Swaps in a 70-residue minibinder against tubulin-specific chaperone A

The target was tubulin-specific chaperone A from leotiomyceta, a protein that helps tubulin to fold; the chain used here may be one domain of it. The binder was a 70-residue minibinder. All structures and binding outcomes described below were computed, and none was measured in the laboratory.

Target sequence: MAPPSKIAIATGSVLRLVKEEASYHKEIAQQEERITKLEASAGDENKEYTLRQEKQALAETRNVLPSMKTKISAALEKLEEALEANRDGGAEASAEDISKAEEAVAKGKEALGQAS

Starting design: SLSPEEIAGLSEYERLVLEAIKIYLEEIKDAVKDFIETVEKNPNSPLVEKRAERMISLIKELIDYIIEAL

In silico complex, binder last:
């Protein structure tokens, strides 16, 4: 294995967080679908309890997103600092590491809603 | 025997691998903290499983990284 660069390490951190945040959005969509179907059903004596539990779970899952965005923002800052340090110090991160890092920056900014 | 440059290169390789491991361990520590806080707040939350899956995923990635570095 080639030695890791600080850029490659920071790139991995951003991509792992972006992937995790995407999984929460997927879970939210599934929760919303279950709630919609349950609300439309005739139900039984447990419908109101089940619906209350599902709505609480949705609220809890949604409440994770602000913390995920904070973590992604912090990881992006560290990656951009590593890219700047490589530029300033003349350090020799590979072109492959730099290309992957720039892709990770784009994905991280998209996750934060900053891509314009 | 190994040259001074080869010894320095091995030390630099080892330092970079340890730095990567340290970052993984910091992420695992954060995931454990999140898991504990979730269980304390609501042990029946669907987030409990999600937090556990996150911990397991990070541990597996660290193990794979260490094996590849050997």
């Amino acid at each position: 294995m080639a030695p890791p660069s600080k850029i490659a390490i920071a790139t991995g951190s951003v991509l792992r967080l972006v992937k995790e945040e995407a999984s929460y959005h997927k879970e939210i969509a599934q929760q919303e679908e279950r709630i919609t179907k349950l609300e439309a059903s005739a139900g039984d004596e447990n419908k109101e309890y089940t619906l209350r539990q599902e709505k609480q779970a949705l609220a809890e899952t949604r409440n994770v997103l602000p913390s995920m965005k904070t973590k992604i923002s912090a990881a992006l800052e560290k990656l951009e600092e590593a890219l700047e340090a490589n530029r300033d110090g003349g350090a020799e991160a590979s072109a492959e590491d730099i290309s992957k890092a720039e892709e990770a920056v784009a994905k991280g900014k998209e996750a934060l809603g900053q891509a314009s | 025997s190994l040259s001074p440059e080869e010894i320095a290169g091995l030390s630099e390789y080892e330092r970079l691998v340890l730095e990567a491991i340290k970052i993984y361990l910091e992420e695992i520590k954060d995931a454990v903290k999140d898991f504990i806080e979730t269980v304390e707040k609501n042990p029946n939350s669907p987030l409990v499983e999600k937090r556990a899956e996150r911990m397991i995923s990070l541990i597996k990635e660290l193990i794979d990284y260490i094996i590849e570095a050997l």

The starting design met the target mainly through its second and third helices and the loop between them. Near the start of helix 2, binder Y13 and L16 lay against target P3 and P4, and binder E19, A20 and I23 gathered around target I9. Further along, binder Y24 and E27 both engaged target R16, E27 through a salt bridge, while binder D34 paired with target K71. In the loop, binder N42 and S45 hydrogen-bonded to target E60. On helix 3, binder L47 and K50 rested on target Y24, R54 formed a salt bridge with target E20, E61 formed another with target R16, and Y65 and E68 reached target M1. This design was the first reference. Each mutant was compared with the reference of the moment, and replaced it only if it was predicted to be better.

1. The first mutant carried E68A, near the end of helix 3, and was less likely to bind, by the model. The reference stayed as it was. Binder E68 had rested against target M1, and the alanine hardly reached it. The shorter side chain probably gave up useful contact there. Binder Y24 also lost its hydrogen bond and packing with target R16, a change some distance away that the swap itself does not explain.

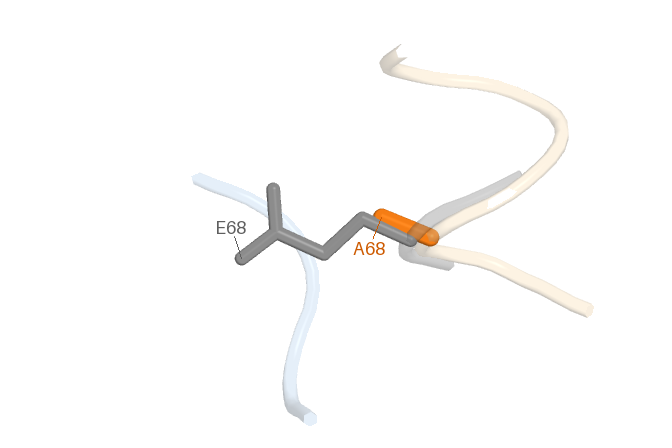
Close-up of E68A, with the old side chain in gray and the new one in orange; no target residue (blue) is close enough to be drawn. Only one of the repeated predictions is pictured each time, with dashes for its possible hydrogen bonds; the text goes by what most predictions agree on, which may be fewer bonds.

2. The next mutant combined L16K on helix 2 with R54K and Y65L on helix 3. It was more likely to bind, by the model, and became the new reference. Binder K16 moved its contact from target P4 to P3, and L65 exchanged target M1 for P4. Binder K54 kept the salt bridge with target E20, though it also sat near the like-charged K71 of the target. Binder L58 gained packing on target R16. A lysine at 54 preserved the positive charge that E20 calls for, but the gain belonged to the three swaps together.

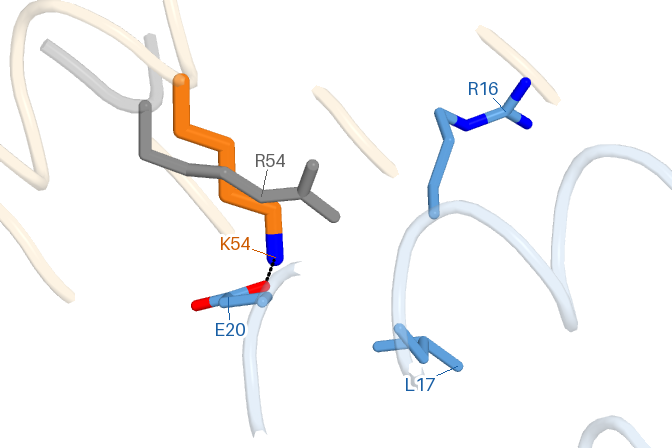
Close-up of R54K, with target residues R16, L17 and E20.

3. Y13E and E27Y on helix 2 were then tried with K50A on helix 3, and the result was a large predicted loss, so the reference was kept. In the reference, binder Y13 lay on target P3, E27 held S13 by a hydrogen bond and R16 by a salt bridge, and K50 packed on target Y24 and E27. The model could not place the mutant reliably, so no new contacts can be compared. Replacing E27 removed the charge that paired with R16, which may have contributed, but the three swaps cannot be separated.

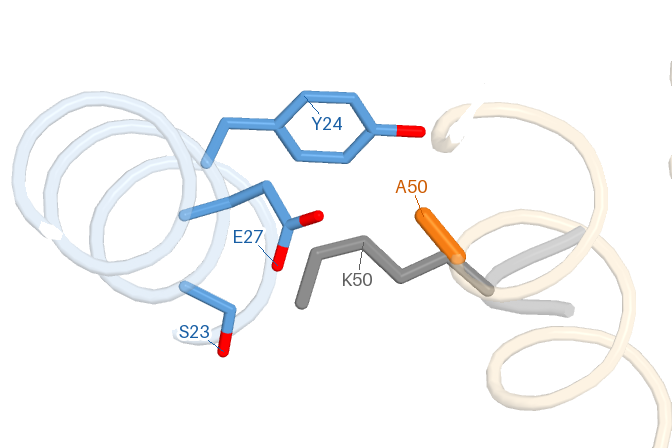
Close-up of K50A, with target residues S23, Y24 and E27.

4. L62K, a single swap on helix 3, made the mutant far less likely to bind, by the model, and was not carried forward. Binder L62 had made no lasting contact with the target. Its lysine replacement came close to target R16, so two positive charges now faced each other, and that repulsion is the likeliest reason for the loss. Binder Y24 also let go of R16, and A20 shifted from target I9 to P4.

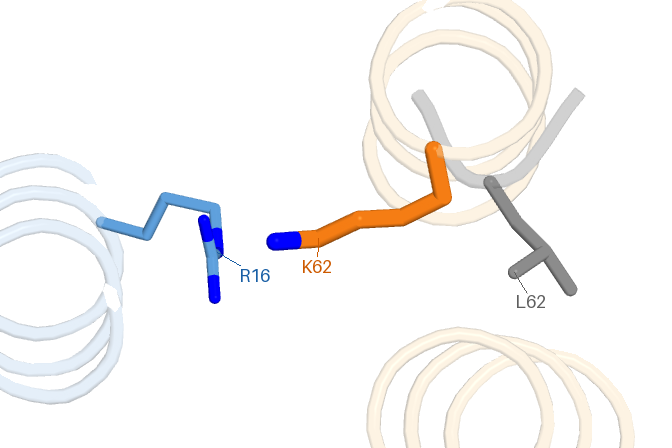
Close-up of L62K, with target residue R16.

5. E27Q, K50Q and L65D were tested together, and binding was predicted to be much weaker; the reference did not change. Glutamine at 27 is close in size to glutamate but lacks its charge, so it could not form the former salt bridge with target R16. Aspartate at 65 put a charge where leucine had packed on target P4. Either change could plausibly hurt, yet the mutant had no dependable modelled pose, and the loss cannot be divided among the three.

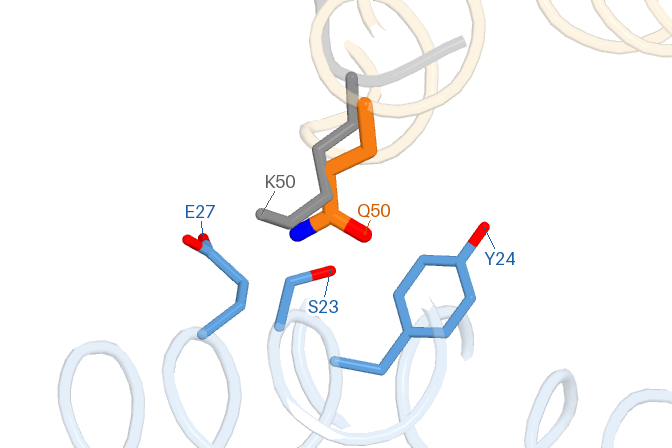
Close-up of K50Q, with target residues S23, Y24 and E27.

6. With Y13K alone, at the start of helix 2, the mutant was more likely to bind, by the model, and it became the reference. The new lysine still packed on target P3, as the tyrosine had. The other listed change, binder E12 coming near the like-charged E92 of the target, would not be expected to help. A positive side chain in this acidic neighborhood may have suited the site better than an aromatic one, but the contacts alone do not settle it.

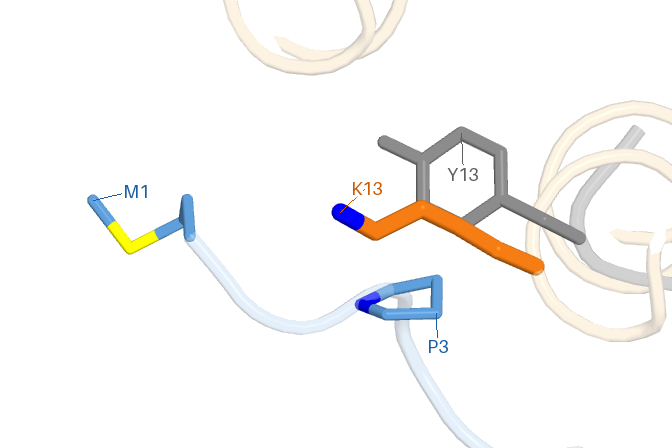
Close-up of Y13K, with target residues M1 and P3.

7. A20R, in the middle of the helix 2 contact surface, brought a large predicted loss and was dropped. The small alanine had packed on target I9, and the arginine still did. Contact with I9 was therefore not what went missing. More likely, a long, charged side chain fitted poorly where a small apolar one had been. The hydrogen bond between binder Y24 and target R16 was also lost.

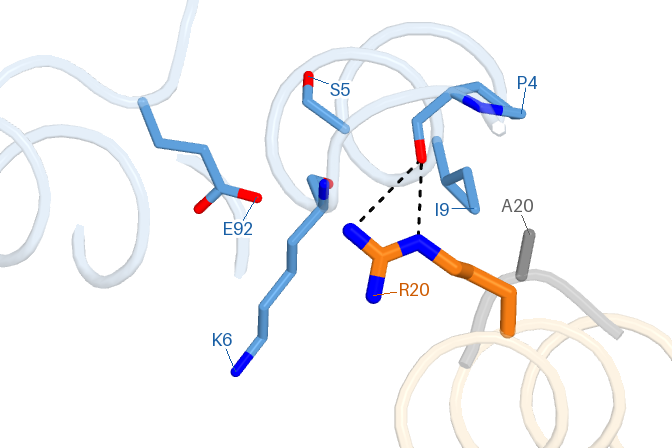
Close-up of A20R, with target residues P4, S5, K6, I9 and E92.

8. A mutant with K13Q, K16E and E61Y was less likely to bind, by the model, so the reference stood. Binder Q13 kept its place on target P3. In the reference, K16 had packed on P3 and formed a salt bridge with target E92; glutamate at 16 lost that bridge and only grazed P3. At 61, a salt bridge with target R16 gave way to packing by tyrosine on the same residue. Losing two charge pairs offers a reasonable explanation, though the share of each swap is unknown.

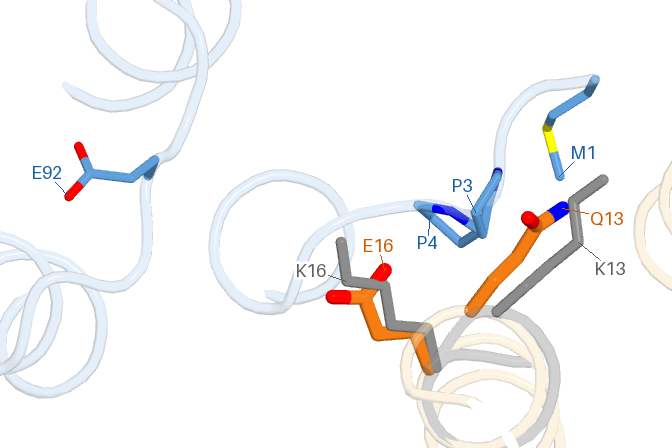
Close-up of K16E and K13Q, with target residues M1, P3, P4 and E92.

9. K54E, on helix 3, made binding far less likely, by the model, and the reference was retained. Binder K54 had packed on target E20 and paired with its negative charge. Glutamate reversed the sign, so two negative charges sat close together where there had been an attraction. That repulsion is the probable cause. Binder Y24 also lost its hold on target R16.

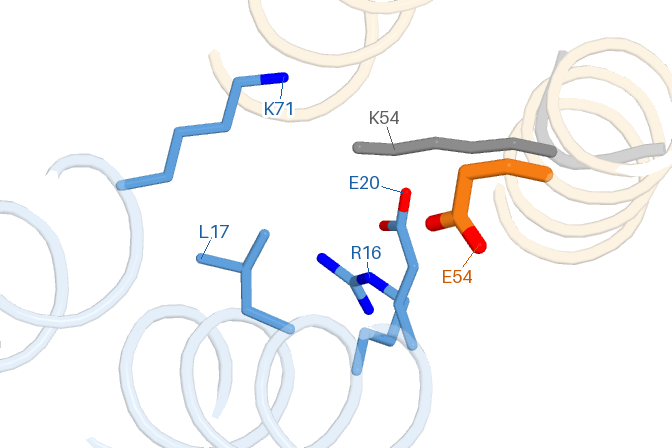
Close-up of K54E, with target residues R16, L17, E20 and K71.

10. D34A, K50R and L58Q were introduced together, with a large predicted loss, and none was kept. Binder D34 had formed a salt bridge with target K71, which alanine cannot do. Binder L58 had packed on target R16, and K50 on target Y24 and E27. Removing the charge at 34 may have mattered, but the model gave no trustworthy pose for this mutant, and the swaps were not tested apart.

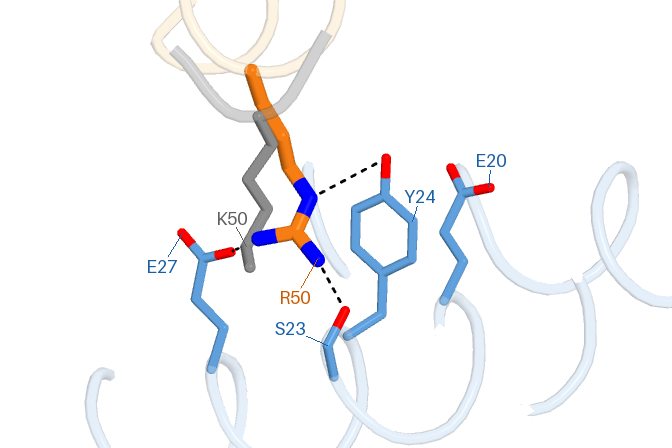
Close-up of K50R, with target residues E20, S23, Y24 and E27.

11. K54R put back the arginine that the starting design had at this position, and the mutant was far less likely to bind, by the model. Lysine therefore stayed in the reference. The arginine kept both the packing and the salt bridge with target E20, and its charge was the same. The only other loss among favorable contacts was binder E68 leaving target M1. These contacts do not account for so large a drop; they show only that equal charge did not make the two residues interchangeable here.

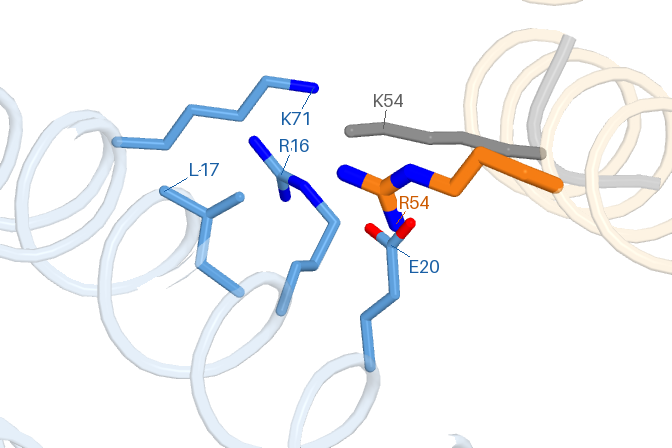
Close-up of K54R, with target residues R16, L17, E20 and K71.

12. T38F, toward the end of helix 2, was a predicted gain, and this mutant became the reference. Threonine had made no lasting contact, whereas phenylalanine packed on target E60. The larger aromatic side chain probably helped by covering surface that had been left open. The whole pose also shifted: binder V17 now met target P3, A20 met P4, and N42 packed on E60 instead of hydrogen-bonding to it. Binder Y24 lost its contacts with target R16, so those were evidently not essential to a better prediction.

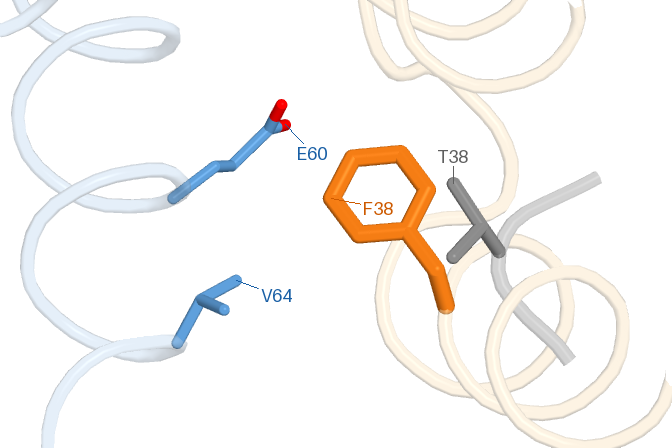
Close-up of T38F, with target residues E60 and V64.

13. N44S, in the loop between helices 2 and 3, left predicted binding essentially unchanged, and the reference was not replaced. Both the asparagine and the serine made only marginal contact with target Q56. Exchanging one small polar residue for another at the rim of the interface would be expected to matter little.

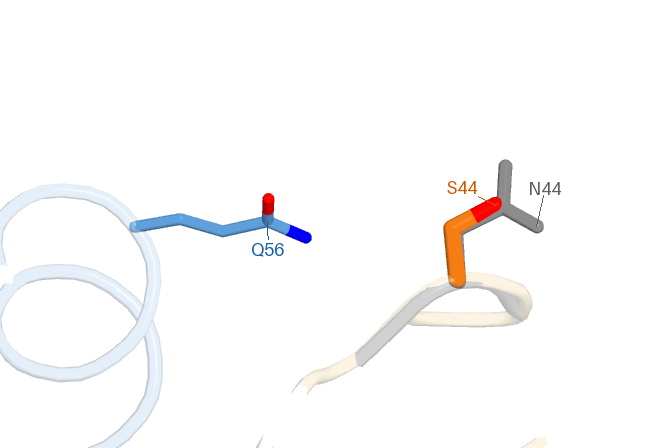
Close-up of N44S, with target residue Q56.

14. K54I returned to helix 3 and was far less likely to bind, by the model, leaving the reference in place. After the earlier shift in pose, binder K54 hydrogen-bonded to target S23 and packed on target Y24. Isoleucine packed on target E20 instead, an apolar side chain against a charged one, and could not make the hydrogen bond. That loss of polar contact is the likely reason. Elsewhere, binder L47 and L58 gained packing, while F38 came away from target E60 and P46 from Q56.

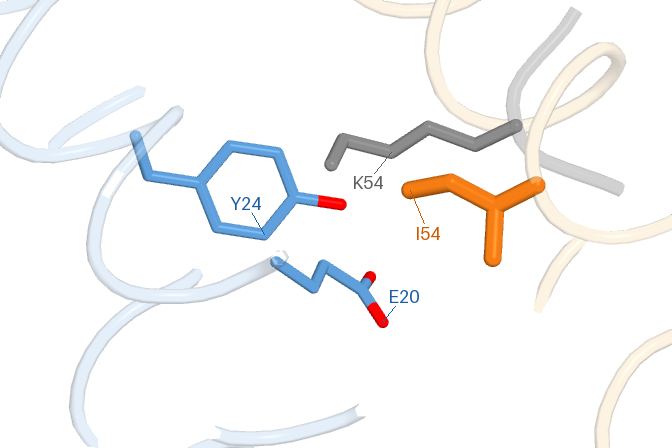
Close-up of K54I, with target residues E20 and Y24.

15. A69Q, next to the end of helix 3, was a neutral swap in the prediction, and the reference was kept. Alanine had barely met target P4, and the longer glutamine packed on it. The extra contact brought no predicted benefit, perhaps because it lay at the edge of the interface.

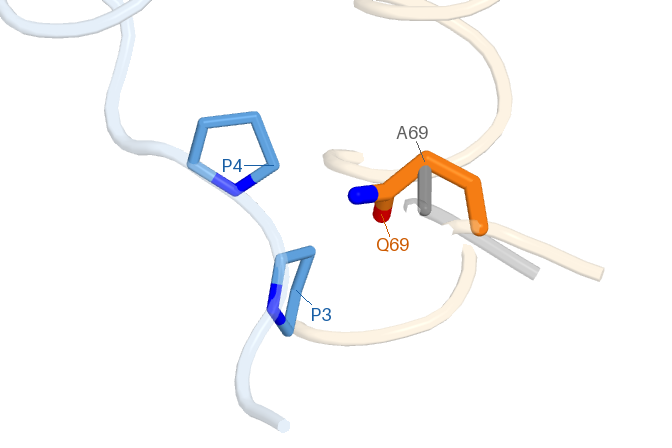
Close-up of A69Q, with target residues P3 and P4.

16. K16A, F38A and E68A were combined, and the mutant showed a large predicted loss; all three were discarded. Alanine at 16 packed on target P4 but gave up the salt bridge with target E92, and alanine at 38 no longer touched E60. Position 68 was only marginally in contact either way. The pose shifted again, and binder Y24 regained its contacts with target R16 without rescuing the result. Trimming the side chains at 16 and 38 is a sensible explanation, but the swaps were not separated.

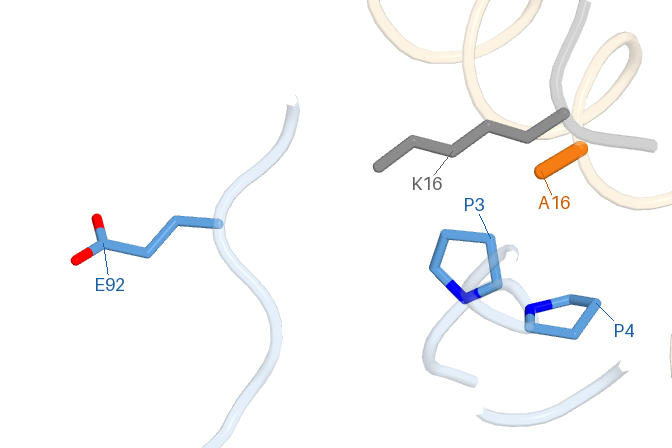
Close-up of K16A, with target residues P3, P4 and E92.

17. K50N, on helix 3, scarcely altered predicted binding, and lysine remained in the reference. Binder K50 had packed on target E27, while the shorter asparagine only brushed it. Binder R51 also lost a salt bridge with the same target residue. The contacts would suggest some harm, and they do not explain why none was predicted.

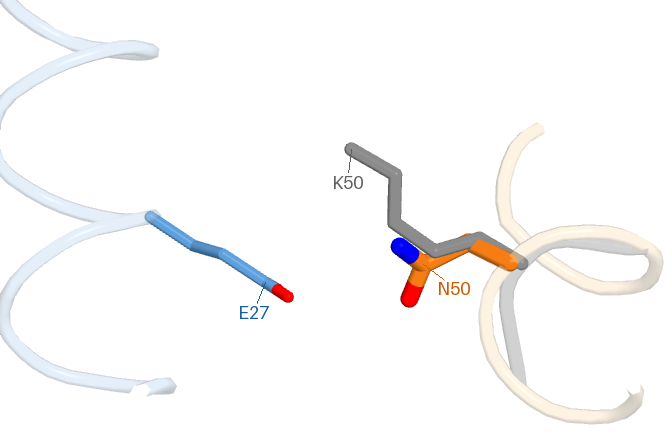
Close-up of K50N, with target residue E27.

18. K16V and A20K on helix 2 were joined with E61Q on helix 3, making a mutant far less likely to bind, by the model. The reference was kept. Valine at 16 lost both target P3 and the salt bridge with E92. Lysine at 20 still packed on target P4 and I9 and added S5, while glutamine at 61 had only slight contact with target R16. The lost charge at 16 may have weighed heavily, though the three effects are mixed.

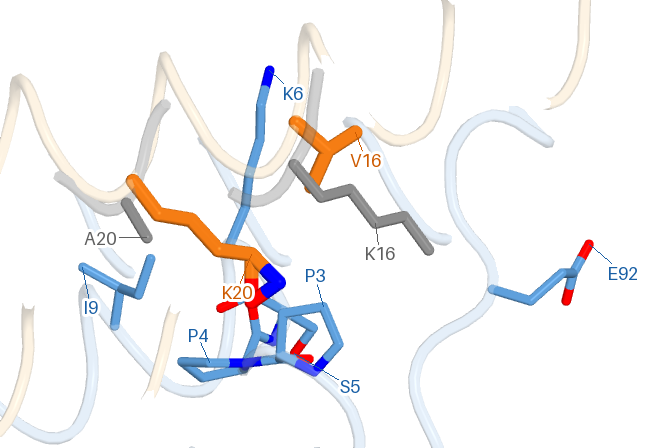
Close-up of A20K and K16V, with target residues P3, P4, S5, K6, I9 and E92.

The best design was therefore the mutant that gained T38F. It differed from the starting design by Y13K, L16K, T38F, R54K and Y65L, and was far more likely to bind than that design, by the model.

Final design: SLSPEEIAGLSEKERKVLEAIKIYLEEIKDAVKDFIEFVEKNPNSPLVEKRAEKMISLIKELIDLIIEAL

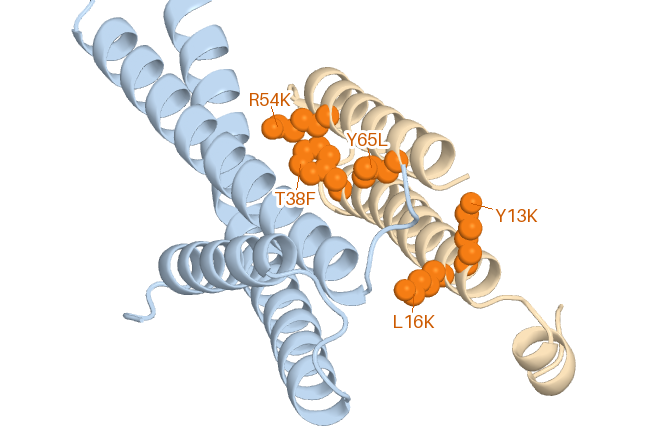
The whole final complex, with the target in pale blue, the binder in pale orange, and the side chains that differ from the start as orange spheres.

What this target wants from a binder, as far as the predictions go, is charge of the right sign around a modest apolar core. Position 54 gave the clearest lesson: lysine was favored, and glutamate, isoleucine and even arginine each brought a large predicted loss alone. Near target P3 and E92, the predictions favored lysine at 13 over tyrosine. Lysine at 16 also looks valuable, since it pairs with E92, but every swap there was made alongside others.

Facing target P4 and I9, position 20 favored a small apolar residue: arginine alone was heavily penalized, and lysine appeared in a losing group. Position 62 favored leucine over lysine, which came too close to target R16. At 38, a large aromatic side chain against target E60 was favored over threonine.

Acidic residues at 27 and 61, facing target R16, and at 34, facing K71, are worth keeping for their charge pairing, although they were changed only in groups. Glutamate at 68 was favored over alanine in the starting design. Positions 44 and 69 tolerated the swaps tried, as did 50 when changed to asparagine, so the losses of groups that included 50 may owe more to their other swaps.

The main things to avoid are a positive charge beside target R16, a negative one beside E20, and a bulky charged side chain at 20. Contact counts also need caution: arginine at 54 kept its salt bridge and still fared badly, while the design improved after binder Y24 let go of R16.